User: The target is archaeal ribonuclease P protein component 4: MSKRRKPNWINTIAYERMSILLKQAEEEFLDHPERSDRYVELTRNISTKYNIKLPEYWRGRFCKNCNKFLKPGINLRVRLSNESVISKCLECGEVMKVPYTQEKNKKG

The starting binder is a nanobody, numbered sequentially like the target: DVQLQASGGGSVQAGGSLRLSCVASQNISKKYRQGWYRQVPGSQRERVALIYGKIITYAGSVEGRFTISRDNAKNSIYLQMNNLKPEDSAVYYCRATSSNEYWGQGTQVTVSS

Folding the sequences together gives this model.
């Protein structure tokens, strides 16, 4: 079912490419949102193709519904409650609620 | 299709002030980043100021001297430029962008010593 999984250098290269793309998405966010959104799309394609999870720092930095790059305080509203983190994408309205026990180590 | 009309450029002595205006043909304040960019010959356009939702940002070289504002009732943004310096001389462009990008025509700002 799965292809060969042993060349770990391919996963390392894919991981590095994802990080570069997301850094570019962040850099282009204000001036070229269309490029920023394209970089998010490319990153997700790599993640799916190689079954690679995003780094913790980048989690929640794009909308799973509309693929837009998200910056807290700009197009992402984050609110804390006693039991969870509530995030809202202000581009499409998608809401995500994550319990604190899963979010205790989350940054940014 | 959005059309942008920029105005307010001109010549001024150093230390003076100018106010740029940009009128959009329709209400674009919800989805569009709106801003001012400037260009000197031989260089790329650089962001001077940008407004997007509640967020306002400035280039470091103009922070404290320039103020961007928005009047949604008039479909307009403004750039108040105070304490102008010769290095602020450039063609200034207003811009609106989201999935599409629109530019106004340039307006020349010239600051003499």
């Amino acid at each position: 079912m799965s292809k060969r999984r042993k060349p770990n250098w391919i996963n390392t290269i894919a991981y590095e490419r994802m990080s570069i793309l997301l850094k570019q998405a962040e850099e282009e966010f204000l001036d070229h949102p269309e490029r920023s959104d394209r970089y998010v799309e490319l990153t997700r394609n790599i993640s799916t193709k190689y079954n690679i999870k995003l780094p913790e720092y980048w989690r929640g930095r794009f909308c799973k519904n509309c693929n837009k790059f998200l910056k807290p305080g700009i197009n992402l509203r984050v609110r804390l409650s006693n039991e969870s983190v509530i995030s809202k994408c202000l581009e499409c309205g998608e809401v995500m609620k994550v319990p604190y026990t899963q979010e205790k180590n989350k940054k940014g | 299709d959005v059309q942008l009309q920029a105005s307010g450029g001109g010549s001024v002595q150093a230390g003076g002030s100018l106010r740029l205006s940009c009128v959009a043909s329709q209400n674009i304040s919800k989805k569009y980043r709106q801003g001012w960019y400037r260009q000197v010959p031989g260089s790329q356009r650089e962001r001077v100021a940008l407004i997007y939702g509640k967020i306002i940002t400035y280039a470091g070289s103009v922070e404290g001297r320039f103020t961007i504002s928005r009047d949604n009732a008039k479909n307009s943004i403004y750039l108040q430029m105070n304490n102008l310096k010769p290095e602020d001389s450039a063609v200034y462009y207003c811009r609106a962008t989201s999935s599409n990008e629109y530019w106004g025509q340039g307006t020349q700002v010239t600051v003499s010593s």

Reply: None of these binders has been made or tested; all structures and binding effects are predictions.

User: Were the binder to carry p.Arg33Val and p.Arg95Tyr, how would it fare against its parent, the starting design?

Reply: Likely far worse. In the parent, Arg33 in CDR1 hydrogen-bonds to the target backbone at Phe29 and Leu30 and rests against Leu30 and Pro33, while Arg95 in CDR3 bonds to the backbone of target Asp31. The mutant has no reliable pose. Arginine suits exposed backbone carbonyls, so either loss could matter.

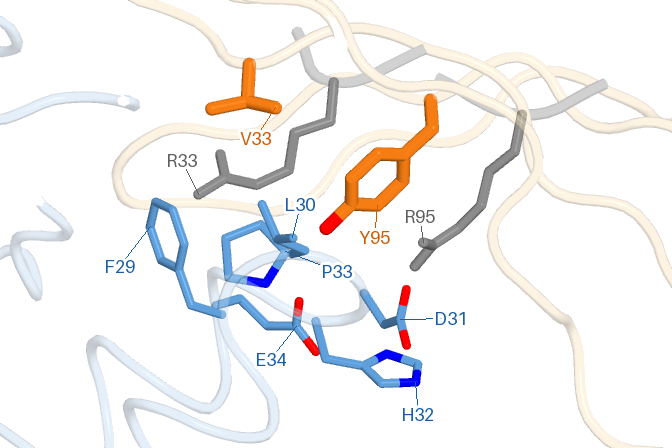
Replacements p.Arg33Val and p.Arg95Tyr near target Phe29, Leu30, Asp31 and Pro33, with old side chains gray, new ones orange and target residues blue. These views use one predicted model apiece and draw its polar contacts as dashes; a bond that most other predictions lack is treated as absent in the text.

User: Does the mutant with p.Arg33Met and p.Ser98Thr bind more tightly than the parent?

Reply: No, it is predicted to bind far less tightly. Its placement is uncertain, but binder Ser98 only grazes the target in the parent, which points toward position 33. Methionine offers a long side chain without arginine's hydrogen-bond donors.

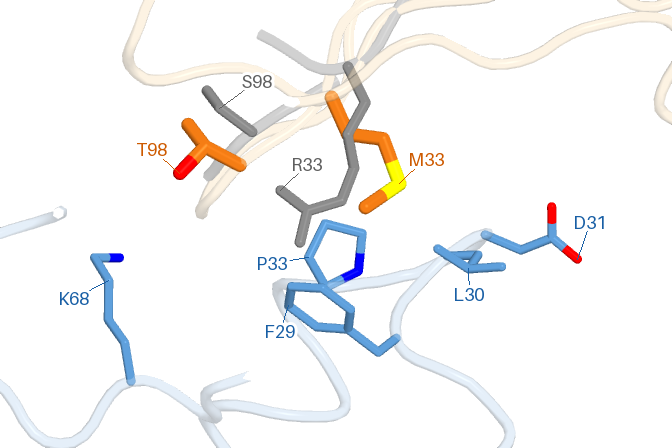
Replacements p.Arg33Met and p.Ser98Thr near target Phe29, Leu30, Pro33 and Lys68.

User: Is binding impaired by p.Tyr52Asn, p.Arg95Thr and p.Glu101Ser?

Reply: Yes, severely in the prediction, and no dependable pose emerges. The parent's Tyr52, in CDR2, lies against target Ile74 and hydrogen-bonds to Glu91. Shorter side chains at binder positions 52 and 95 probably cannot reach their partners; binder Glu101 has no lasting contact to lose.

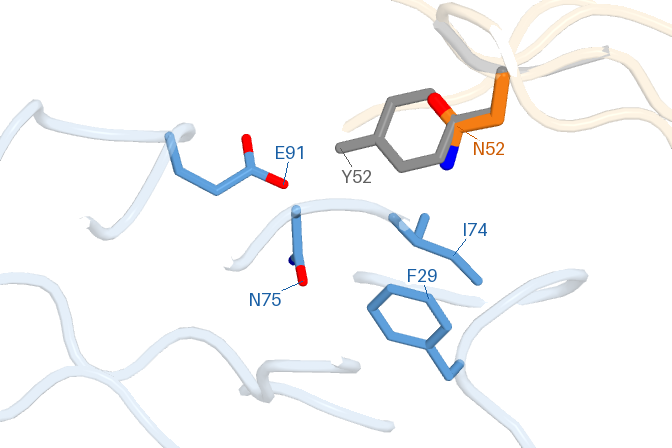
Replacement p.Tyr52Asn, overlaid on the parent's pose, near target Phe29, Ile74, Asn75 and Glu91.

User: Estimate whether p.Leu50Met, p.Arg95Leu and p.Ser99Asp improve, impair or maintain binding.

Reply: They likely impair it. In the parent, Leu50 touches target Leu30 and Ser99 skims target Glu34. The mutant cannot be placed with confidence, but leucine cannot supply Arg95's side-chain hydrogen bond, and aspartate may be repelled by Glu34.

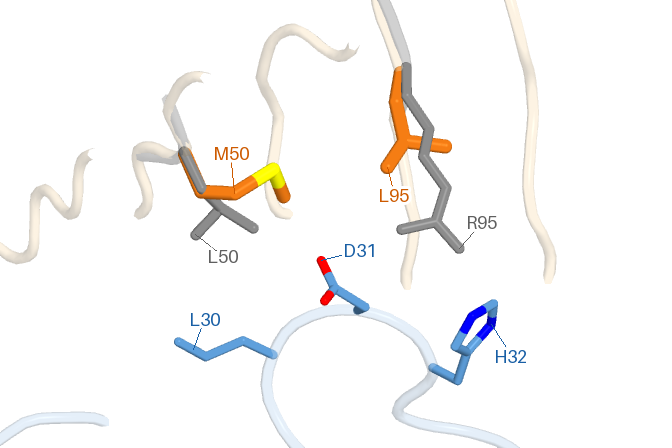
Replacements p.Leu50Met and p.Arg95Leu, overlaid on the parent's pose, near target Leu30, Asp31 and His32.

User: Evaluate how p.Gln34Arg and p.Ile55Phe affect the binder.

Reply: This mutant probably outperforms the parent by a wide margin, and becomes the new parent. Binder Ile55 in CDR2 contacts target Gly73 and Ile74, whereas Phe55 spans target Leu30 and Ile74. The ring plausibly covers this nonpolar patch better. Binder position 34 makes no steady contact before or after, though an indirect contribution remains possible.

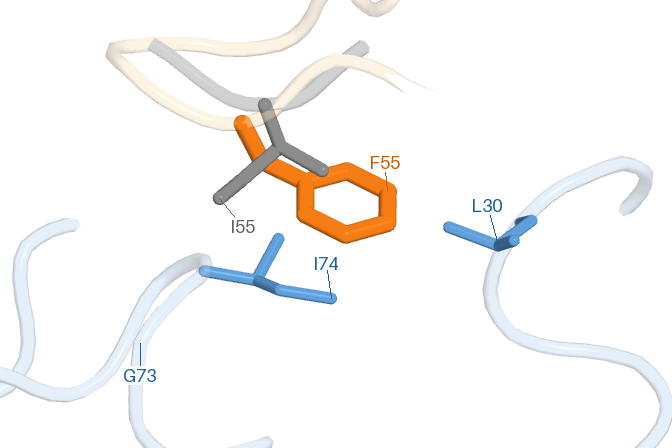
Replacement p.Ile55Phe near target Leu30, Gly73 and Ile74.

User: Do p.Arg33Lys, p.Arg95Pro and p.Ser98Phe weaken or strengthen binding?

Reply: They greatly weaken predicted binding, leaving no trustworthy pose. Lysine keeps the charge of binder Arg33 but lacks the branched tip that bonds to the target backbone. Proline cannot replace Arg95's bond to target Asp31 and may distort CDR3, while Phe98 adds bulk at the rim. Their effects cannot be separated.

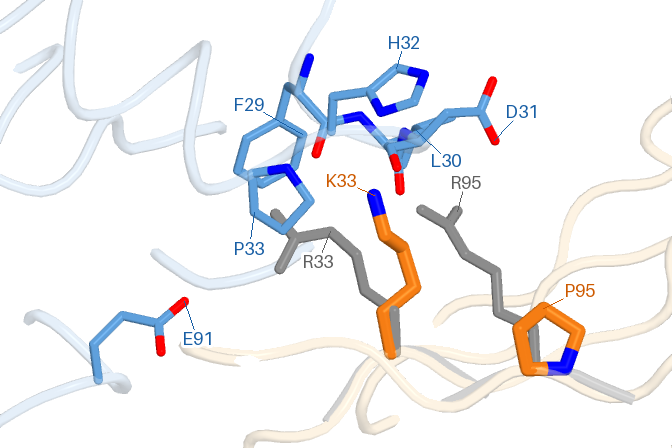
Replacements p.Arg33Lys and p.Arg95Pro, overlaid on the parent's pose, near target Phe29, Leu30, Asp31 and Pro33.

User: How would a binder carrying p.Gly53Leu and p.Asn100Ser fare?

Reply: Likely better than the parent, and both replacements carry forward. Binder Gly53 has no steady contact, but Leu53 settles against target Asn75 and Leu90, probably filling unused space. Binder Lys31 now engages target Glu91 and Tyr52 reaches target Phe29, although Arg33 loses its packing against target Leu30. Binder position 100 stays out of steady contact.

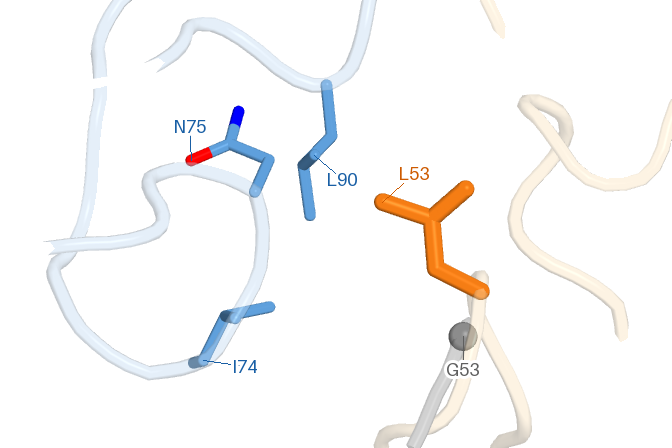
Replacement p.Gly53Leu near target Ile74, Asn75 and Leu90.

User: Does the mutant with p.Tyr52Phe and p.Arg95Val bind more tightly?

Reply: No, far less tightly by prediction, with no convincing pose. The parent's Tyr52 hydrogen-bonds to target Asn75 and Glu91, and phenylalanine lacks its hydroxyl. Valine likewise cannot reproduce Arg95's bond to target Asp31. Losing these polar groups together is a likely cause.

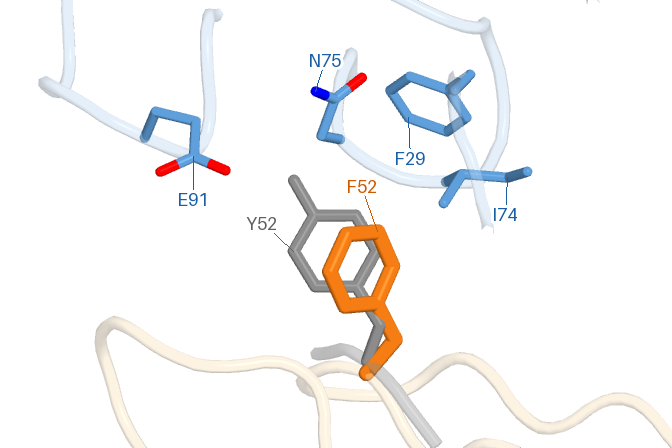
Replacement p.Tyr52Phe, overlaid on the parent's pose, near target Phe29, Ile74, Asn75 and Glu91.

User: Is binding impaired by p.Phe55Tyr and p.Thr57Ile?

Reply: No, it is predicted to be preserved, and the parent stays. Binder Tyr55 covers target Leu30 and Ile74 as phenylalanine does, so the hydroxyl seems to add little. Binder position 57 only brushes Leu30 with either side chain.

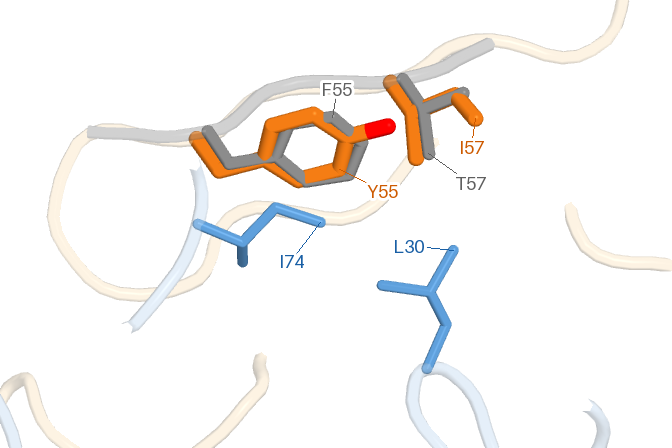
Replacements p.Phe55Tyr and p.Thr57Ile near target Leu30 and Ile74.

User: Estimate the effect of p.Lys31His with p.Tyr52Gly.

Reply: They likely impair binding badly, and the pose is unresolved. Glycine removes the binder ring that lies against target Phe29, Ile74 and Asn75, along with its hydroxyl. Histidine may also fall short of the backbone of target Glu91, where the parent's Lys31 hydrogen-bonds.

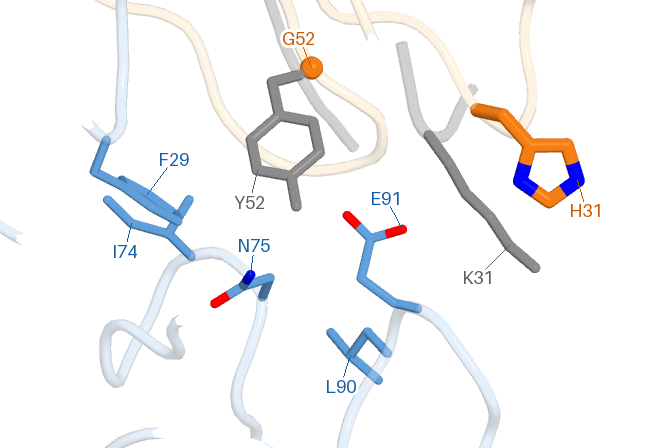
Replacements p.Tyr52Gly and p.Lys31His, overlaid on the parent's pose, near target Phe29, Ile74, Asn75 and Glu91.

User: Evaluate p.Leu53Gly with p.Thr97Gly against the parent.

Reply: The mutant probably underperforms it by a long way. Binder position 53 lets go of target Asn75 and Leu90, and position 97 of target Pro33. Binder Lys31 and Tyr52 lose some contacts too, suggesting that the removed side chains support neighbouring interactions. A new contact between binder Arg47 and target Leu30 does not compensate.

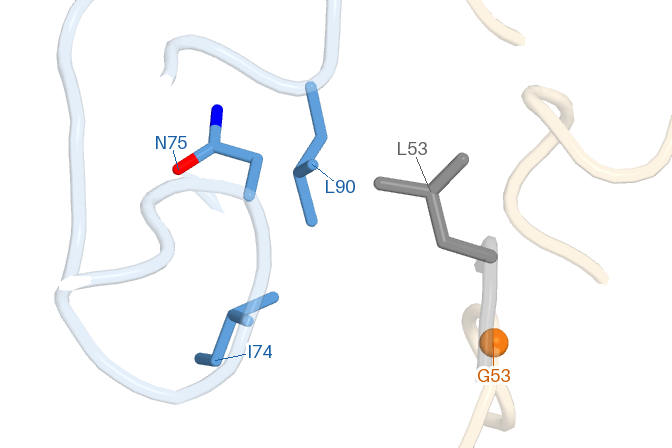
Replacement p.Leu53Gly near target Ile74, Asn75 and Leu90.

User: Do p.Tyr52Phe and p.Leu53Asn weaken or strengthen binding?

Reply: They weaken it, as modelled. Binder Phe52 keeps only its contact with target Ile74, without tyrosine's hydrogen bonds. Asn53 bonds to the backbone of Ile74 but gives up leucine's packing against target Asn75 and Leu90, and binder Lys31 disengages from target Glu91. The new bond apparently cannot repay those losses.

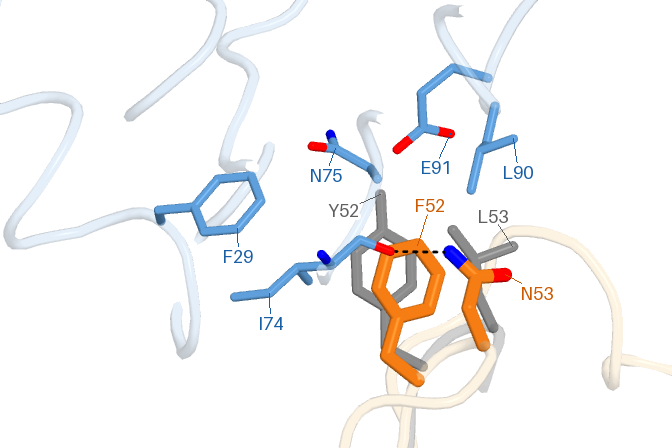
Replacements p.Tyr52Phe and p.Leu53Asn near target Ile74, Asn75, Leu90 and Glu91.

User: Were the binder to carry p.Lys31Asp and p.Leu53His, how would it fare?

Reply: Likely worse than the parent. Binder Asp31 trades lysine's hold on target Glu91 for a salt bridge with target Lys68. His53 retains leucine's packing partners and adds a hydrogen bond to Glu91. These contacts look reasonable and do not explain the decline.

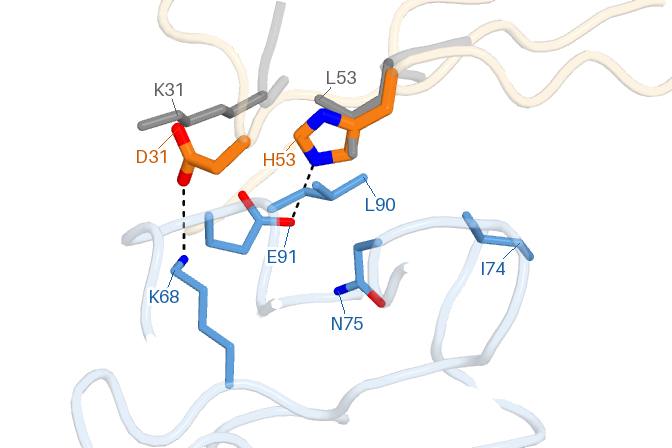
Replacements p.Leu53His and p.Lys31Asp near target Lys68, Asn75, Leu90 and Glu91.

User: Does the mutant with p.Phe55Met and p.Ser99His bind more tightly?

Reply: No, it is expected to bind about as tightly, so the parent remains. Binder Met55 keeps contact with target Ile74 but loses Leu30, suggesting that a flexible nonpolar chain can stand in for the ring. Binder position 99 shifts from grazing target Glu34 to grazing Lys68.

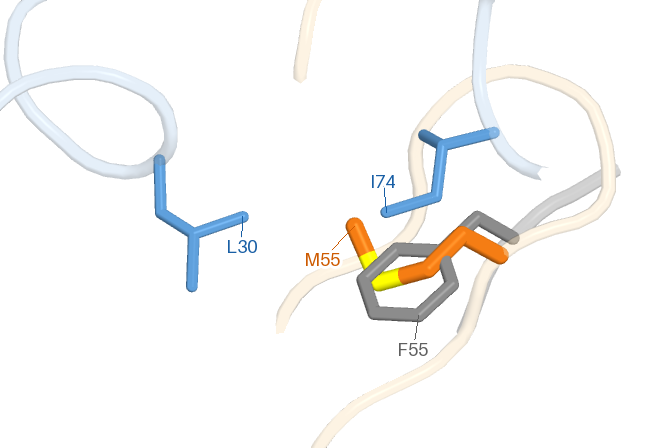
Replacement p.Phe55Met near target Leu30 and Ile74.

User: Is binding impaired by p.Leu53Ser and p.Phe55Lys?

Reply: Yes, the predicted loss is large, and the mutant finds no clear pose. Serine is probably too small and polar to replace binder Leu53 against target Asn75 and Leu90. Lysine would bring a charge to target Leu30 and Ile74, whose side chains cannot compensate for stripping away its water.

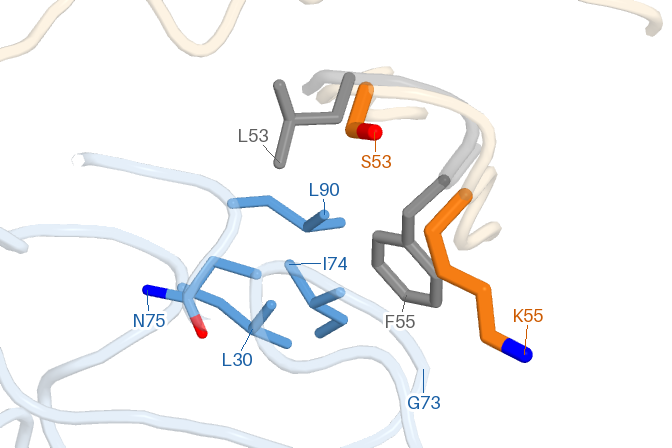
Replacements p.Phe55Lys and p.Leu53Ser near target Leu30, Ile74, Asn75 and Leu90.

User: Estimate what p.Leu50Lys, p.Phe55Lys and p.Ser99Thr do to binding.

Reply: They likely impair it severely. The parent's Leu50 and Phe55 both lean on target Leu30, while its Ser99 is peripheral. No reliable pose is available, but crowding lysines around a nonpolar side chain is a plausible cause.

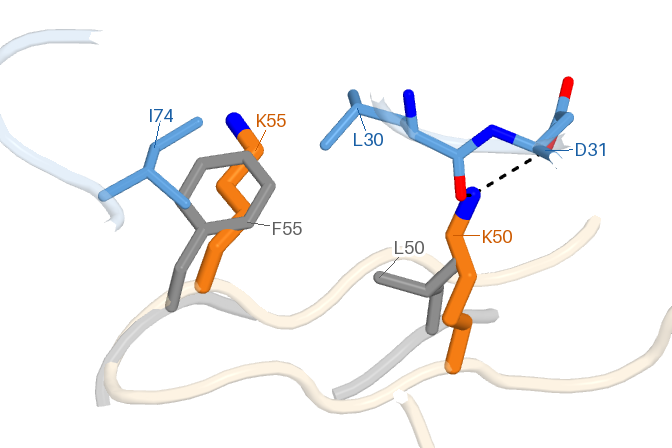
Replacements p.Leu50Lys and p.Phe55Lys near target Leu30, Asp31 and Ile74.

User: Evaluate the combination of p.Arg33Ile, p.Phe55Trp and p.Thr57Met.

Reply: It probably falls far below the parent. Binder Ile33 touches target Leu30 and Pro33 but loses arginine's hydrogen bonds to the target backbone, and binder Lys31 and Tyr52 shed some contacts. Trp55 and Met57 keep their predecessors' partners, making position 33 the likeliest cause, although tryptophan's bulk could contribute.

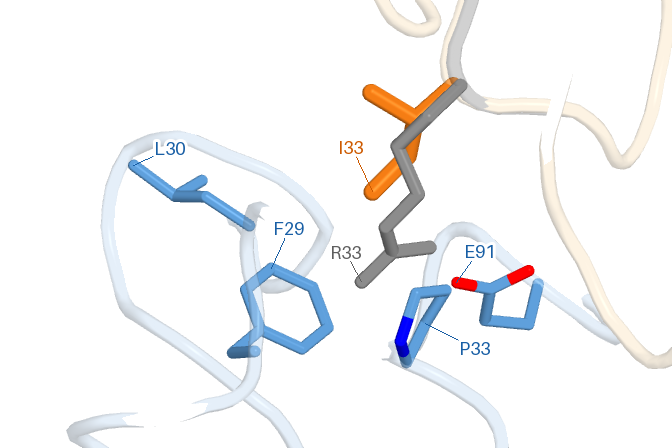
Replacement p.Arg33Ile near target Phe29, Leu30, Pro33 and Glu91.

User: Do p.Thr57Glu and p.Ser98Asn weaken or strengthen binding?

Reply: Neither; predicted binding is steady, and the parent is kept. Binder Glu57 only skims target Leu30, as threonine does. Asn98 keeps serine's faint contact with target Pro33 and Glu34 and also brushes Lys68. Neither seems engaged enough to matter.

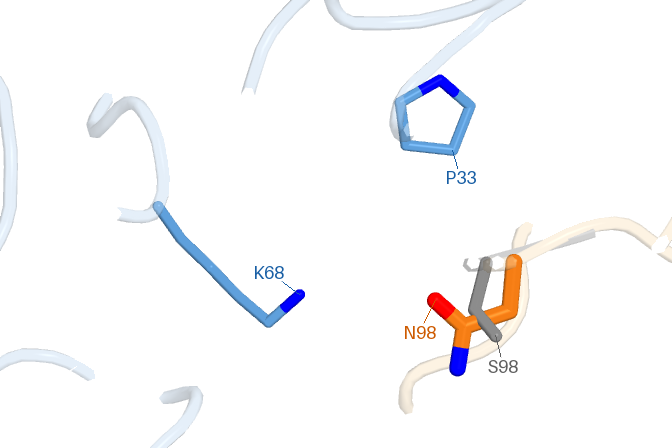
Replacement p.Ser98Asn near target Pro33 and Lys68.

User: How would the binder fare with p.Ile28Leu, p.Thr97Leu and p.Ser98Arg?

Reply: Likely better than the parent, and all three are kept. Where binder Ser98 hardly reaches the target, the long, positive Arg98 forms a salt bridge with target Glu91. Leu97 meets target Pro33 as threonine does, with a more nonpolar surface, and binder Arg47 gains contact with target Leu30. Binder position 28 has no steady contact either way. The salt bridge may explain the gain, but no mutant isolates it.

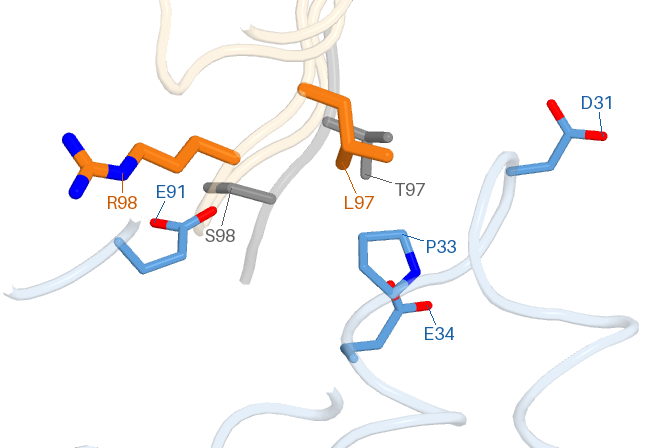
Replacements p.Thr97Leu and p.Ser98Arg near target Asp31, Pro33, Glu34 and Glu91.

User: Which design is best overall?

Reply: That last mutant, which is predicted to bind far better than the start and has a confidently modelled interface. It carries p.Ile28Leu, p.Gln34Arg, p.Gly53Leu, p.Ile55Phe, p.Thr97Leu, p.Ser98Arg and p.Asn100Ser.

Its sequence is: DVQLQASGGGSVQAGGSLRLSCVASQNLSKKYRRGWYRQVPGSQRERVALIYLKFITYAGSVEGRFTISRDNAKNSIYLQMNNLKPEDSAVYYCRALRSSEYWGQGTQVTVSS

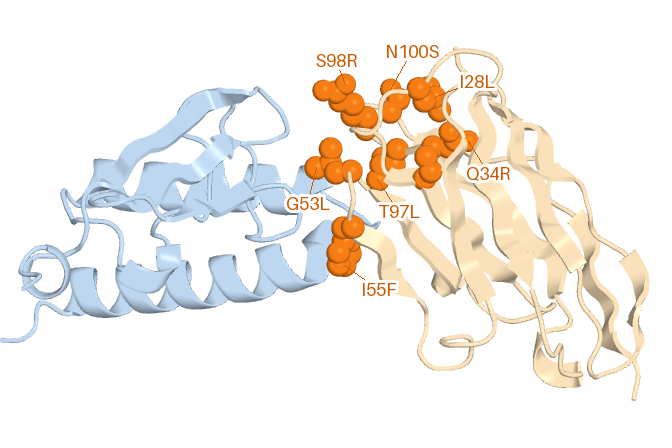
The whole final complex, with the target pale blue, the binder pale orange and side chains that differ from the start as orange spheres.

User: What does this target want from a binder?

Reply: The predictions favor hydrogen-bond donors facing target Phe29 to Asp31. Binder Arg33 and Arg95 address the backbone there, while framework Tyr37 and Arg47, never varied, hold Asp31. They also favor binder Tyr52, which combines ring packing with hydrogen bonds to target Asn75 and Glu91. Every mutant replacing Arg33, Tyr52 or Arg95 fares worse, though each carries other replacements too.

Around these, the predictions favor nonpolar binder side chains: leucine at 53 against target Asn75 and Leu90, phenylalanine at 55 across target Leu30 and Ile74, with tyrosine or methionine tolerated, and leucine at 97 on target Pro33. Long, positive side chains at binder positions 31 and 98 appear to suit target Glu91, while binder positions 57 and 99 seem permissive.

They disfavor lysine at binder positions 50 and 55, glycine or small polar residues at 53, and trading the hydrogen bonds of Arg33, Tyr52 or Arg95 for packing alone.